# Side-chain changes in a minibinder modeled against Cmr5

The target was the CRISPR type III-B/RAMP module-associated protein Cmr5 from an unclassified Thermococcus.

Target sequence: MSTEQERAKFAYDKVSGIKGKGFEDDYKSYVKRAPAMILTNGLIQTLAYYKSKSKGADAYEELFNQINEWLKSMGYFKEDCNENRVNNVLEWLIKCANDIEIYMATLETLSLLNWLKRFADAMIGKKGEKS

Starting binder: NDRGAVQAVIAEIIQMLREFMWEIRHYGEVKKSPEFDDYRRVASEFLSAMLRGAPLREIRRLKREVERAQDRVRAEVRAYRRRQ

Structure prediction before any mutation:
Amino acid sequence: MSTEQERAKFAYDKVSGIKGKGFEDDYKSYVKRAPAMILTNGLIQTLAYYKSKSKGADAYEELFNQINEWLKSMGYFKEDCNENRVNNVLEWLIKCANDIEIYMATLETLSLLNWLKRFADAMIGKKGEKS
Amino acid sequence: NDRGAVQAVIAEIIQMLREFMWEIRHYGEVKKSPEFDDYRRVASEFLSAMLRGAPLREIRRLKREVERAQDRVRAEVRAYRRRQ
């Protein structure tokens, strides 16, 4: 299975698991805005923002966890790096990743978000309100 | 033209870097090796050159250096496997 097919399968499975949850509309909104936020502020600041906004078991936590799980499955990080213990991808990006690793993780996250956005559009009802 | 050729080689290198992450995803111990440190350095040099808009000659040289660095990491992966 190609990397693109694996990325699509992961995204399909994750969005399928969100459909019908109380935060599904928030998730759809956040995943649609995530690429622009990453391109404007960078991956680290975007992930830190999700952590700061999350109140537990919500769309911010879910989106963070999906990105974290995918990058871990791609081999970007483990529970330790050099002499540092890391609990998640944000800690790895801060404590261990160099510039090329941050760049590659950013590209990979954007590729994943493209599939997550497509599946969120396809599977989650349209409840959007114009502001 | 030269801009099109540069962009094509850059895309090749980026694809090589992304595929390599997948290739070695299970070899976290190899990421502690001097070979991997050298690969990280070469890949960072490519990133810097790309962001500066380096000419085709330099981008092609960096492609070859990335290939050589990846091959040295592959050799270390094979050595690691033999030690397991």

All structures and binding outcomes were computed, and none has been tested by experiment.

## The first two binder helices and their connecting loop

Round 1 changed binder lysine 31 to arginine in the second helix, where lysine hydrogen-bonded to the backbone of target Gly75. Set against the starting design, the variant was predicted to bind more weakly and was dropped. Arginine kept that bond, but binder Arg18 lost contact with target Leu107, possibly reflecting a small shift in docking.

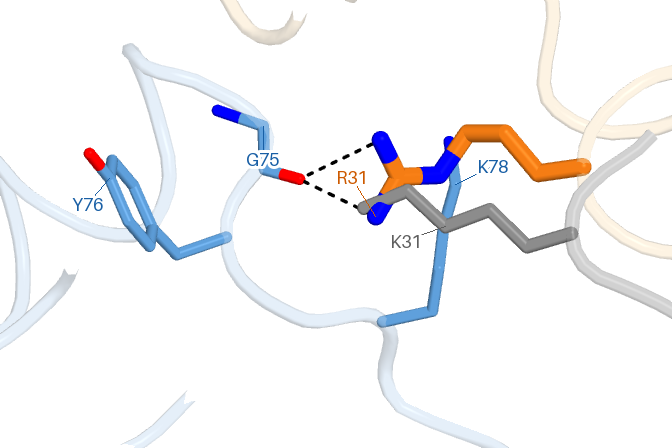
Binder lysine 31 to arginine near target Gly75, Tyr76 and Lys78, with the old side chain gray, the new one orange and target residues blue. Each close-up shows one of several predicted models, with close polar atoms joined by dashes; only those that persist from model to model count as bonds in the text.

Round 2 combined arginine 18 to glutamate with arginine 25 to isoleucine. In the first helix, Arg18 lay against target Met104 and Leu107, formed a salt bridge with Glu108 and hydrogen-bonded to Ser111, despite the nearby positive charge of Arg7. Arg25, in the loop, only grazed target Ser73, Met74 and Gly75. Following these changes, the modeled complex was far less stable. No reliable binding arrangement emerged. Repulsion from target Glu108 may have contributed, although the two changes were not separated.

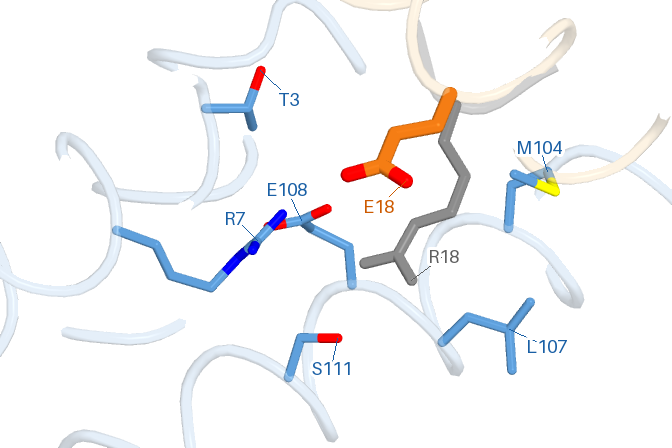
Arginine 18 to glutamate, overlaid on the earlier pose, with target Arg7, Met104, Leu107, Glu108 and Ser111.

Round 3 paired tryptophan 22 to phenylalanine with arginine 25 to lysine. Trp22, in the first helix, rested on target Glu6 and Met74. Binding was predicted to be on par with the incumbent, which stayed. Phe22 kept both contacts and added target Thr3, while Lys25 touched Met74 and formed a salt bridge with Glu6. Binder Arg18 and Ser44 gained hydrogen bonds to the target's Leu107 backbone and Asn98, respectively. Preserving a ring and a positive charge apparently sufficed, but the extra contacts brought no net gain.

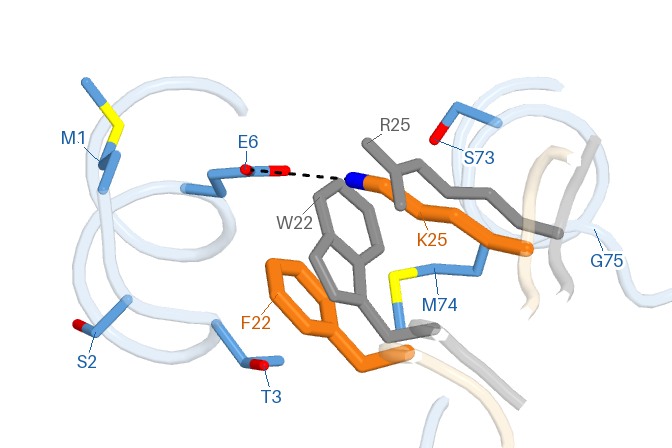
Tryptophan 22 to phenylalanine and arginine 25 to lysine, with target Thr3, Glu6 and Met74.

Round 4 changed arginine 18 to leucine, removing the charged group that met target Glu108 and Ser111. The computed verdict was strongly unfavorable. The binder could not be placed with confidence, suggesting that a hydrophobic side chain alone could not replace arginine.

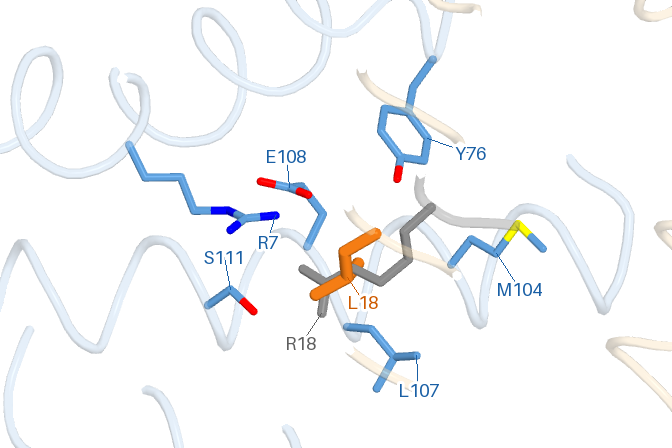
Arginine 18 to leucine, with target Met104, Leu107, Glu108 and Ser111.

Round 5 brought together arginine 18 to asparagine and arginine 25 to glutamine, neutralizing the side chains facing target Glu108 and Met74. Predicted binding worsened sharply, and the docking became uncertain. Asparagine is polar but probably too short to reproduce the contacts of Arg18, though either change could have been responsible.

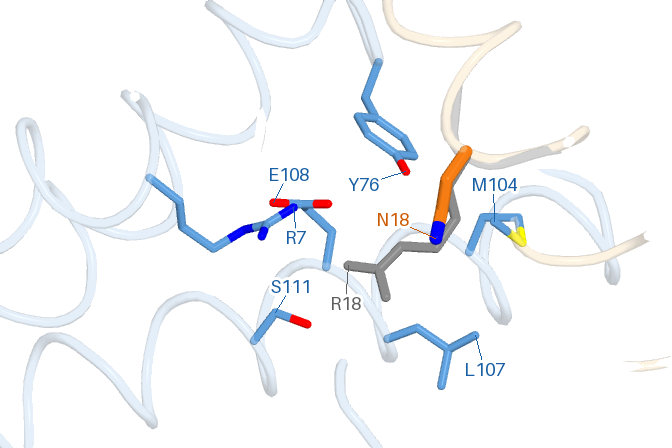
Arginine 18 to asparagine, overlaid on the earlier pose, with target Arg7, Met104, Glu108 and Ser111.

Round 6 changed arginine 25 to phenylalanine, where the binder loop skimmed target Ser73 to Gly75. The variant was a far weaker predicted binder than the incumbent. It had no well-defined placement, a loss that arginine's sparse contacts did not explain.

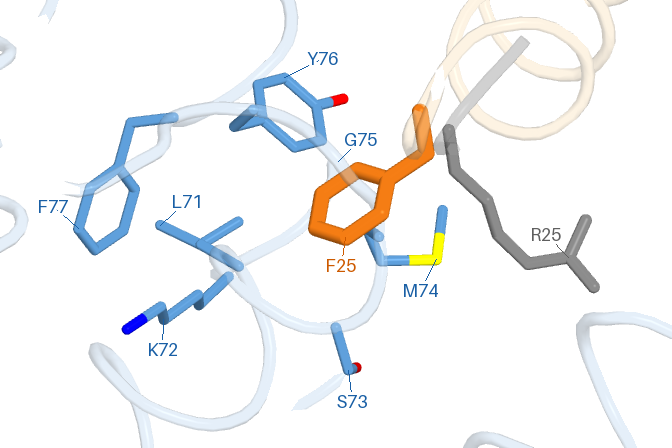
Arginine 25 to phenylalanine, overlaid on the earlier pose, with target Ser73, Met74 and Gly75.

## The surface around target Tyr76, Ile100 and Tyr103

Round 7 combined methionine 21 to arginine in the first helix with alanine 43 to leucine in the third. Met21 lay against target Tyr76, and Ala43 against Ile100. With both changes, the complex was expected to be much less stable. No dependable model resulted. Burying a charge or crowding Ile100 could each account for this.

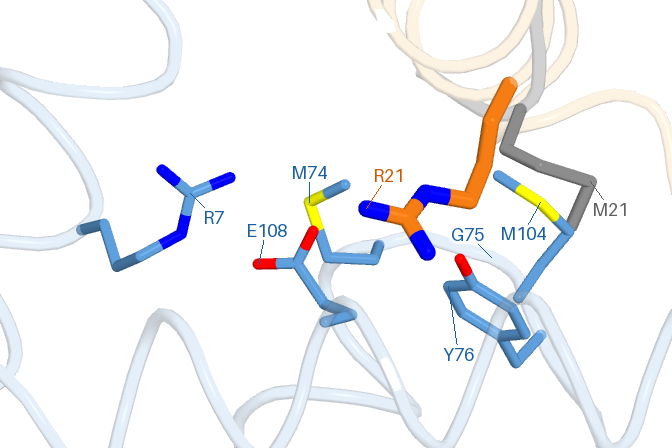
Methionine 21 to arginine, overlaid on the earlier pose, with target Arg7, Met74, Tyr76 and Met104.

Round 8 paired leucine 17 to glutamine with lysine 31 to leucine. Leu17, in the first helix, contacted target Ile100 and Met104, while Lys31 bonded to the Gly75 backbone. The model indicated much looser binding than for the incumbent. The binder's position was unresolved, perhaps because the pair both put an amide on a hydrophobic patch and removed a hydrogen-bond donor.

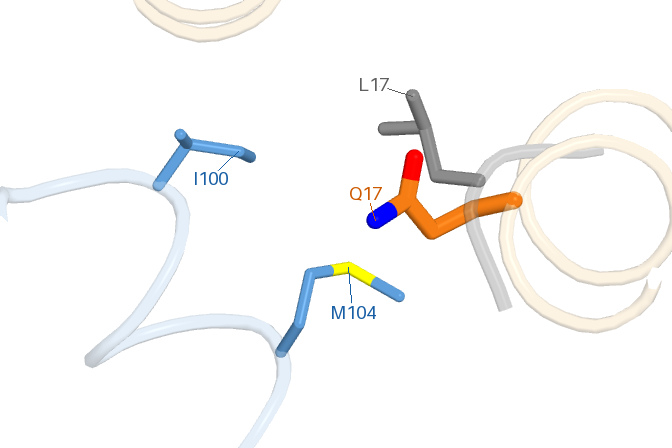
Leucine 17 to glutamine, overlaid on the earlier pose, with target Ile100 and Met104.

Round 9 changed alanine 43 to aspartate and leucine 47 to threonine in the third helix. Both original residues touched target Ile100, and Leu47 also met Asp99 and Tyr103. The predicted effect was highly unfavorable, with no credible docking. The pair plausibly reduced hydrophobic coverage while bringing negative charge toward target Asp99 and Glu101.

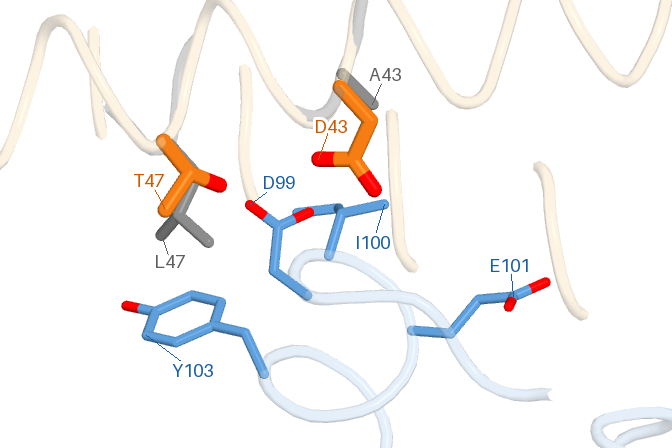
Alanine 43 to aspartate and leucine 47 to threonine, overlaid on the earlier pose, with target Asp99, Ile100, Glu101 and Tyr103.

Round 10 tested arginine 25 to isoleucine alone, at the light contact with target Ser73 to Gly75. Computed binding fell steeply, and no trustworthy arrangement was found. This change could thus have caused the loss in round 2 by itself. Together with the phenylalanine and lysine results, it suggested that this loop position preferred a flexible, positive side chain.

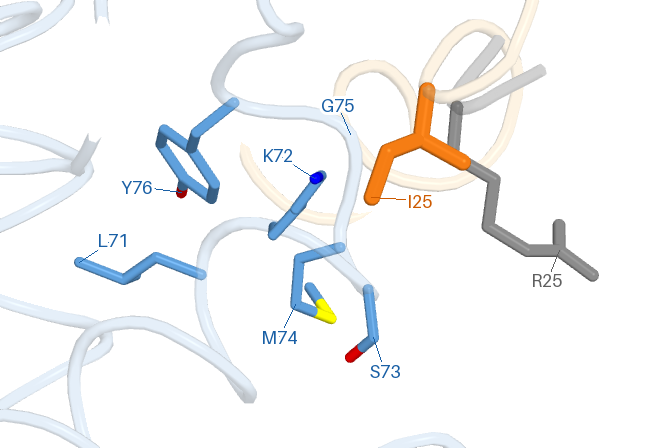
Arginine 25 to isoleucine, overlaid on the earlier pose, with target Ser73, Met74 and Gly75.

Round 11 changed methionine 50 to leucine, where the third helix leaned on target Tyr103. Relative to the incumbent, the variant was predicted to be a much weaker binder. Its placement was unreliable despite the conservative chemistry. Branched leucine may have lacked the reach and flexibility to follow the aromatic ring.

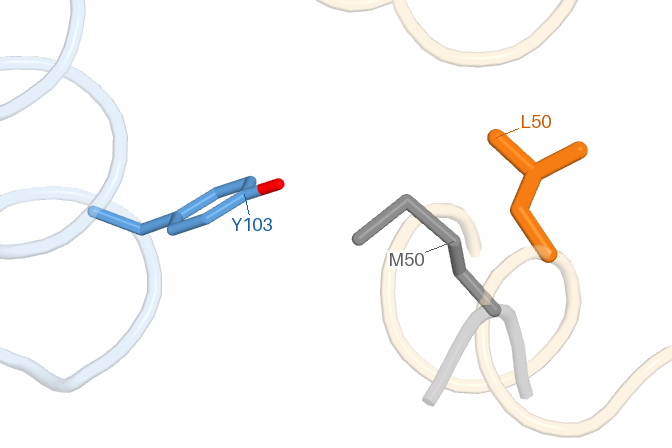
Methionine 50 to leucine, with target Tyr103.

Round 12 changed methionine 21 to glycine, deleting the side chain that covered target Tyr76. Afterward, the modeled complex was far less stable and lacked a settled geometry. Glycine probably left a gap and may also have loosened the first helix.

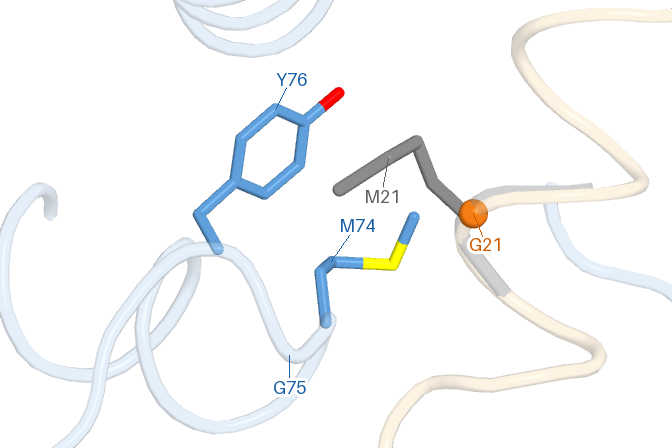
Methionine 21 to glycine, overlaid on the earlier pose, with target Met74, Gly75 and Tyr76.

Round 13 combined leucine 17 to methionine, facing target Ile100 and Met104, with tryptophan 22 to phenylalanine, facing Glu6 and Met74. Predicted binding was about level with the incumbent, and neither change was kept. Both residues preserved their contacts, Phe22 again reached target Thr3, and binder Arg18 gained a hydrogen bond to the Leu107 backbone. These sites seemed to tolerate similar hydrophobic replacements.

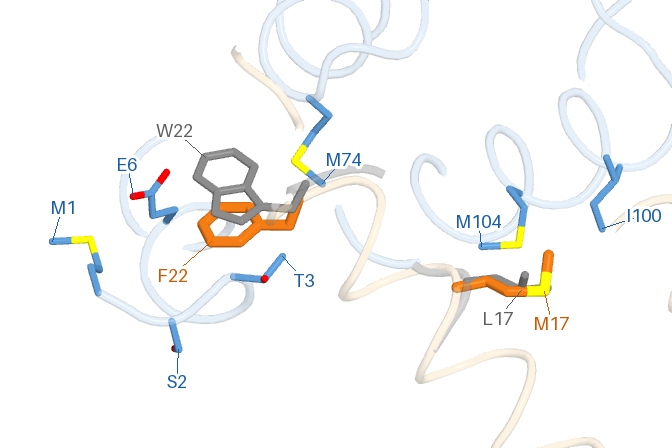
Leucine 17 to methionine and tryptophan 22 to phenylalanine, with target Thr3, Glu6, Met74, Ile100 and Met104.

## The target loop from Gly75 to Lys78

Round 14 changed lysine 31 to methionine, retaining a long side chain without the amine that bonded to target Gly75. The modeled verdict was strongly unfavorable. No convincing complex formed, suggesting a need for a donor or positive charge here, although round 1 had shown that not every donor served equally.

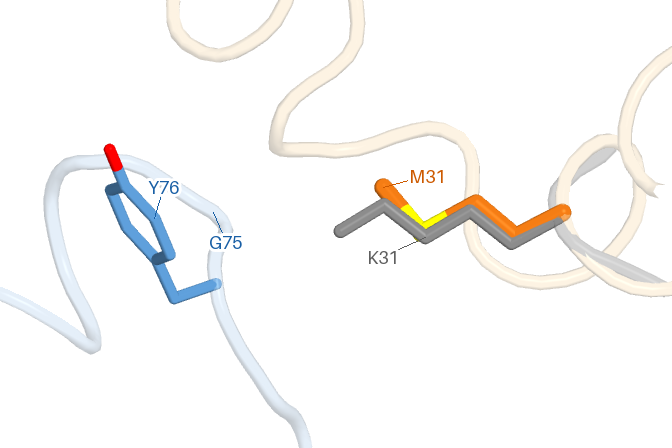
Lysine 31 to methionine, overlaid on the earlier pose, with target Gly75 and Tyr76.

Round 15 paired glycine 28 to phenylalanine with lysine 31 to arginine in the second helix. Gly28 had scarcely reached target Lys78, and Lys31 bonded to the Gly75 backbone. Predicted binding improved greatly, and this design became the incumbent. Phe28 spread across target Gly75, Phe77 and Lys78, while Arg31 kept the backbone bond. Because Arg31 alone had been detrimental, the gain probably came from the ring covering previously unused surface. Whether it required Arg31 was not tested.

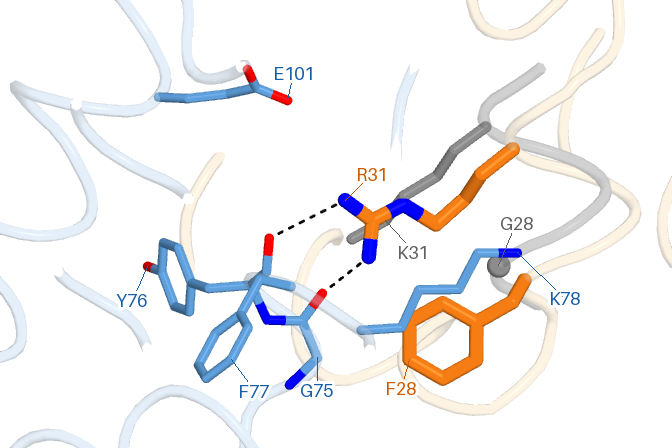
Glycine 28 to phenylalanine and lysine 31 to arginine, with target Gly75, Tyr76, Phe77, Lys78 and Glu101.

## The acidic residues Glu6, Glu101 and Glu108 of the target

Round 16 changed tryptophan 22 to tyrosine, where the indole rested on target Glu6 and Met74. Set against the new incumbent, the variant was a stronger predicted binder and replaced it. Tyr22 retained both contacts and hydrogen-bonded to Glu6. Its hydroxyl was the likely advantage, since the phenylalanine variants had only matched the earlier design.

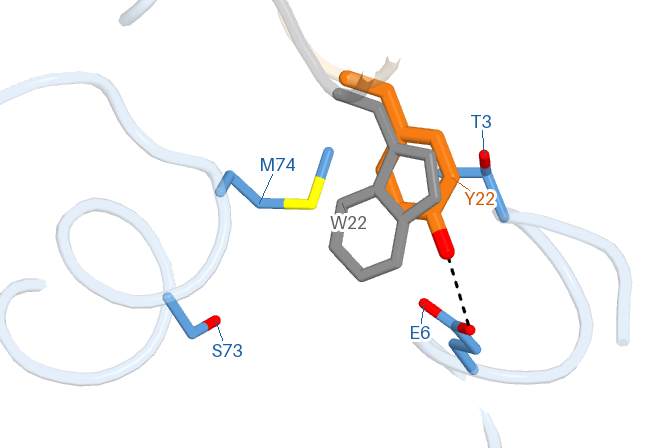
Tryptophan 22 to tyrosine, with target Thr3, Glu6, Ser73 and Met74.

Round 17 revisited arginine 18 to leucine in this background, where arginine still engaged target Met104, Leu107, Glu108 and Ser111. Following the change, the computed complex was much less stable, and the incumbent stood. Leucine kept the contacts with Met104 and Leu107 but lost the salt bridge and hydrogen bond. Those polar interactions evidently outweighed any relief from repulsion by target Arg7.

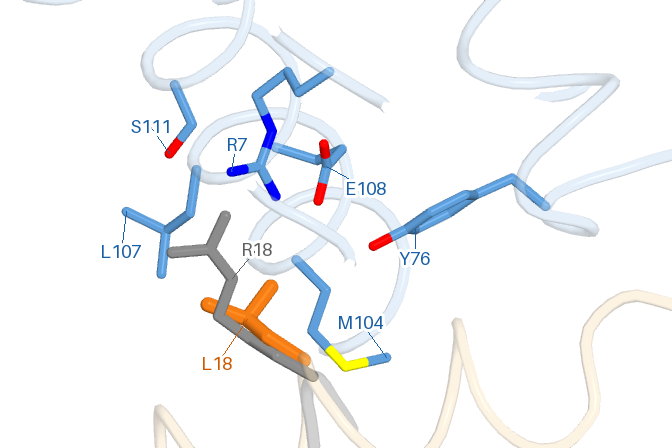
Arginine 18 to leucine, with target Arg7, Met104, Leu107, Glu108 and Ser111.

Round 18 changed phenylalanine 36 to tyrosine in the third helix, where the ring only brushed target Glu101. Binding was predicted to be tighter than for the incumbent, and the change was carried forward. Tyr36 remained just as marginal a contact, so the interface offered no clear explanation.

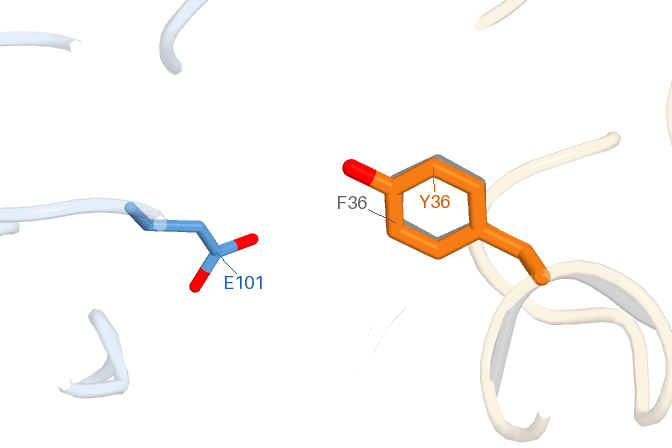
Phenylalanine 36 to tyrosine, with target Glu101.

Round 19 changed arginine 18 to aspartate, reversing the charge paired with target Glu108. The computed verdict was heavily unfavorable, leaving the incumbent in place. Aspartate lost arginine's hydrophobic and polar contacts and sat close to Glu108, which probably repelled it.

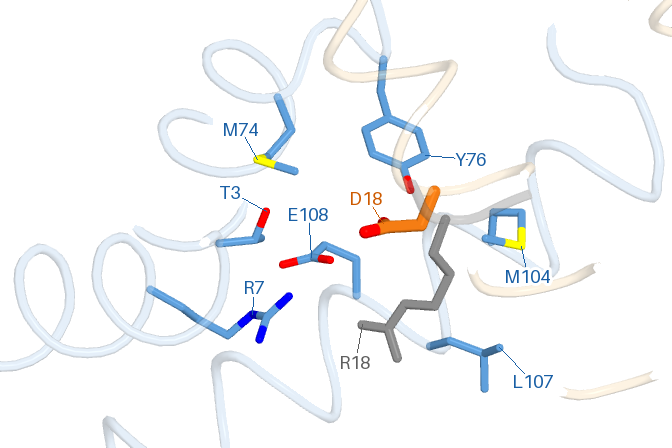
Arginine 18 to aspartate, with target Arg7, Met104, Leu107 and Glu108.

## The assembled interface

The best design came from round 18 and carried Tyr22, Phe28, Arg31 and Tyr36. It was confidently modeled and predicted to bind far better than the starting binder.

Final binder: NDRGAVQAVIAEIIQMLREFMYEIRHYFEVRKSPEYDDYRRVASEFLSAMLRGAPLREIRRLKREVERAQDRVRAEVRAYRRRQ

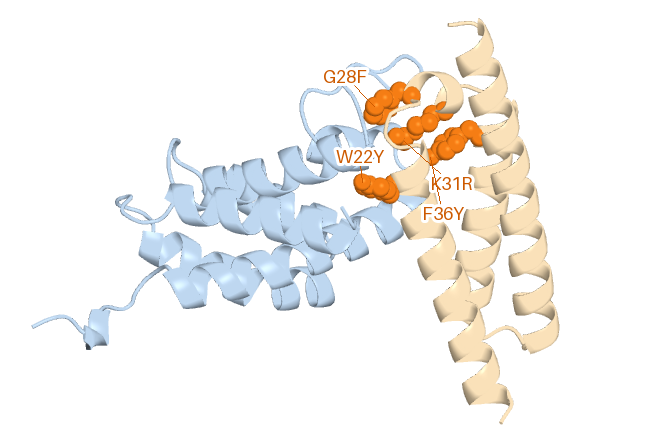
The final complex, with the target pale blue, the binder pale orange and the changed side chains as orange spheres.

The predictions favored hydrophobic coverage of target Ile100, Tyr103 and Met104, supplied by binder Ile14, Leu17, Ala43, Leu47 and Met50, with Met21 against target Tyr76. They also favored phenylalanine at binder position 28, across the Gly75 to Lys78 loop, and tyrosine at 22, donating a hydrogen bond to target Glu6. Tyrosine at 36 and a basic residue at 25 were preferred for less evident reasons.

Among the polar contacts, binder Arg18 was best supported, combining a long aliphatic stem with bonds to target Glu108 and Ser111. In the final model, binder Arg31 bonded to the target's Gly75 and Tyr76 backbone and joined binder Arg40 in pairing with Glu101, while binder Ser44 bonded to target Asp99.

The predictions argued against replacing Arg18, placing hydrophobic residues at 25 or 31, removing the side chain at 21, or exchanging Met50 for leucine. Polar residues at 17 and 47, charge at 21, and bulk or charge at 43 also appeared unfavorable, although these were tested only in pairs.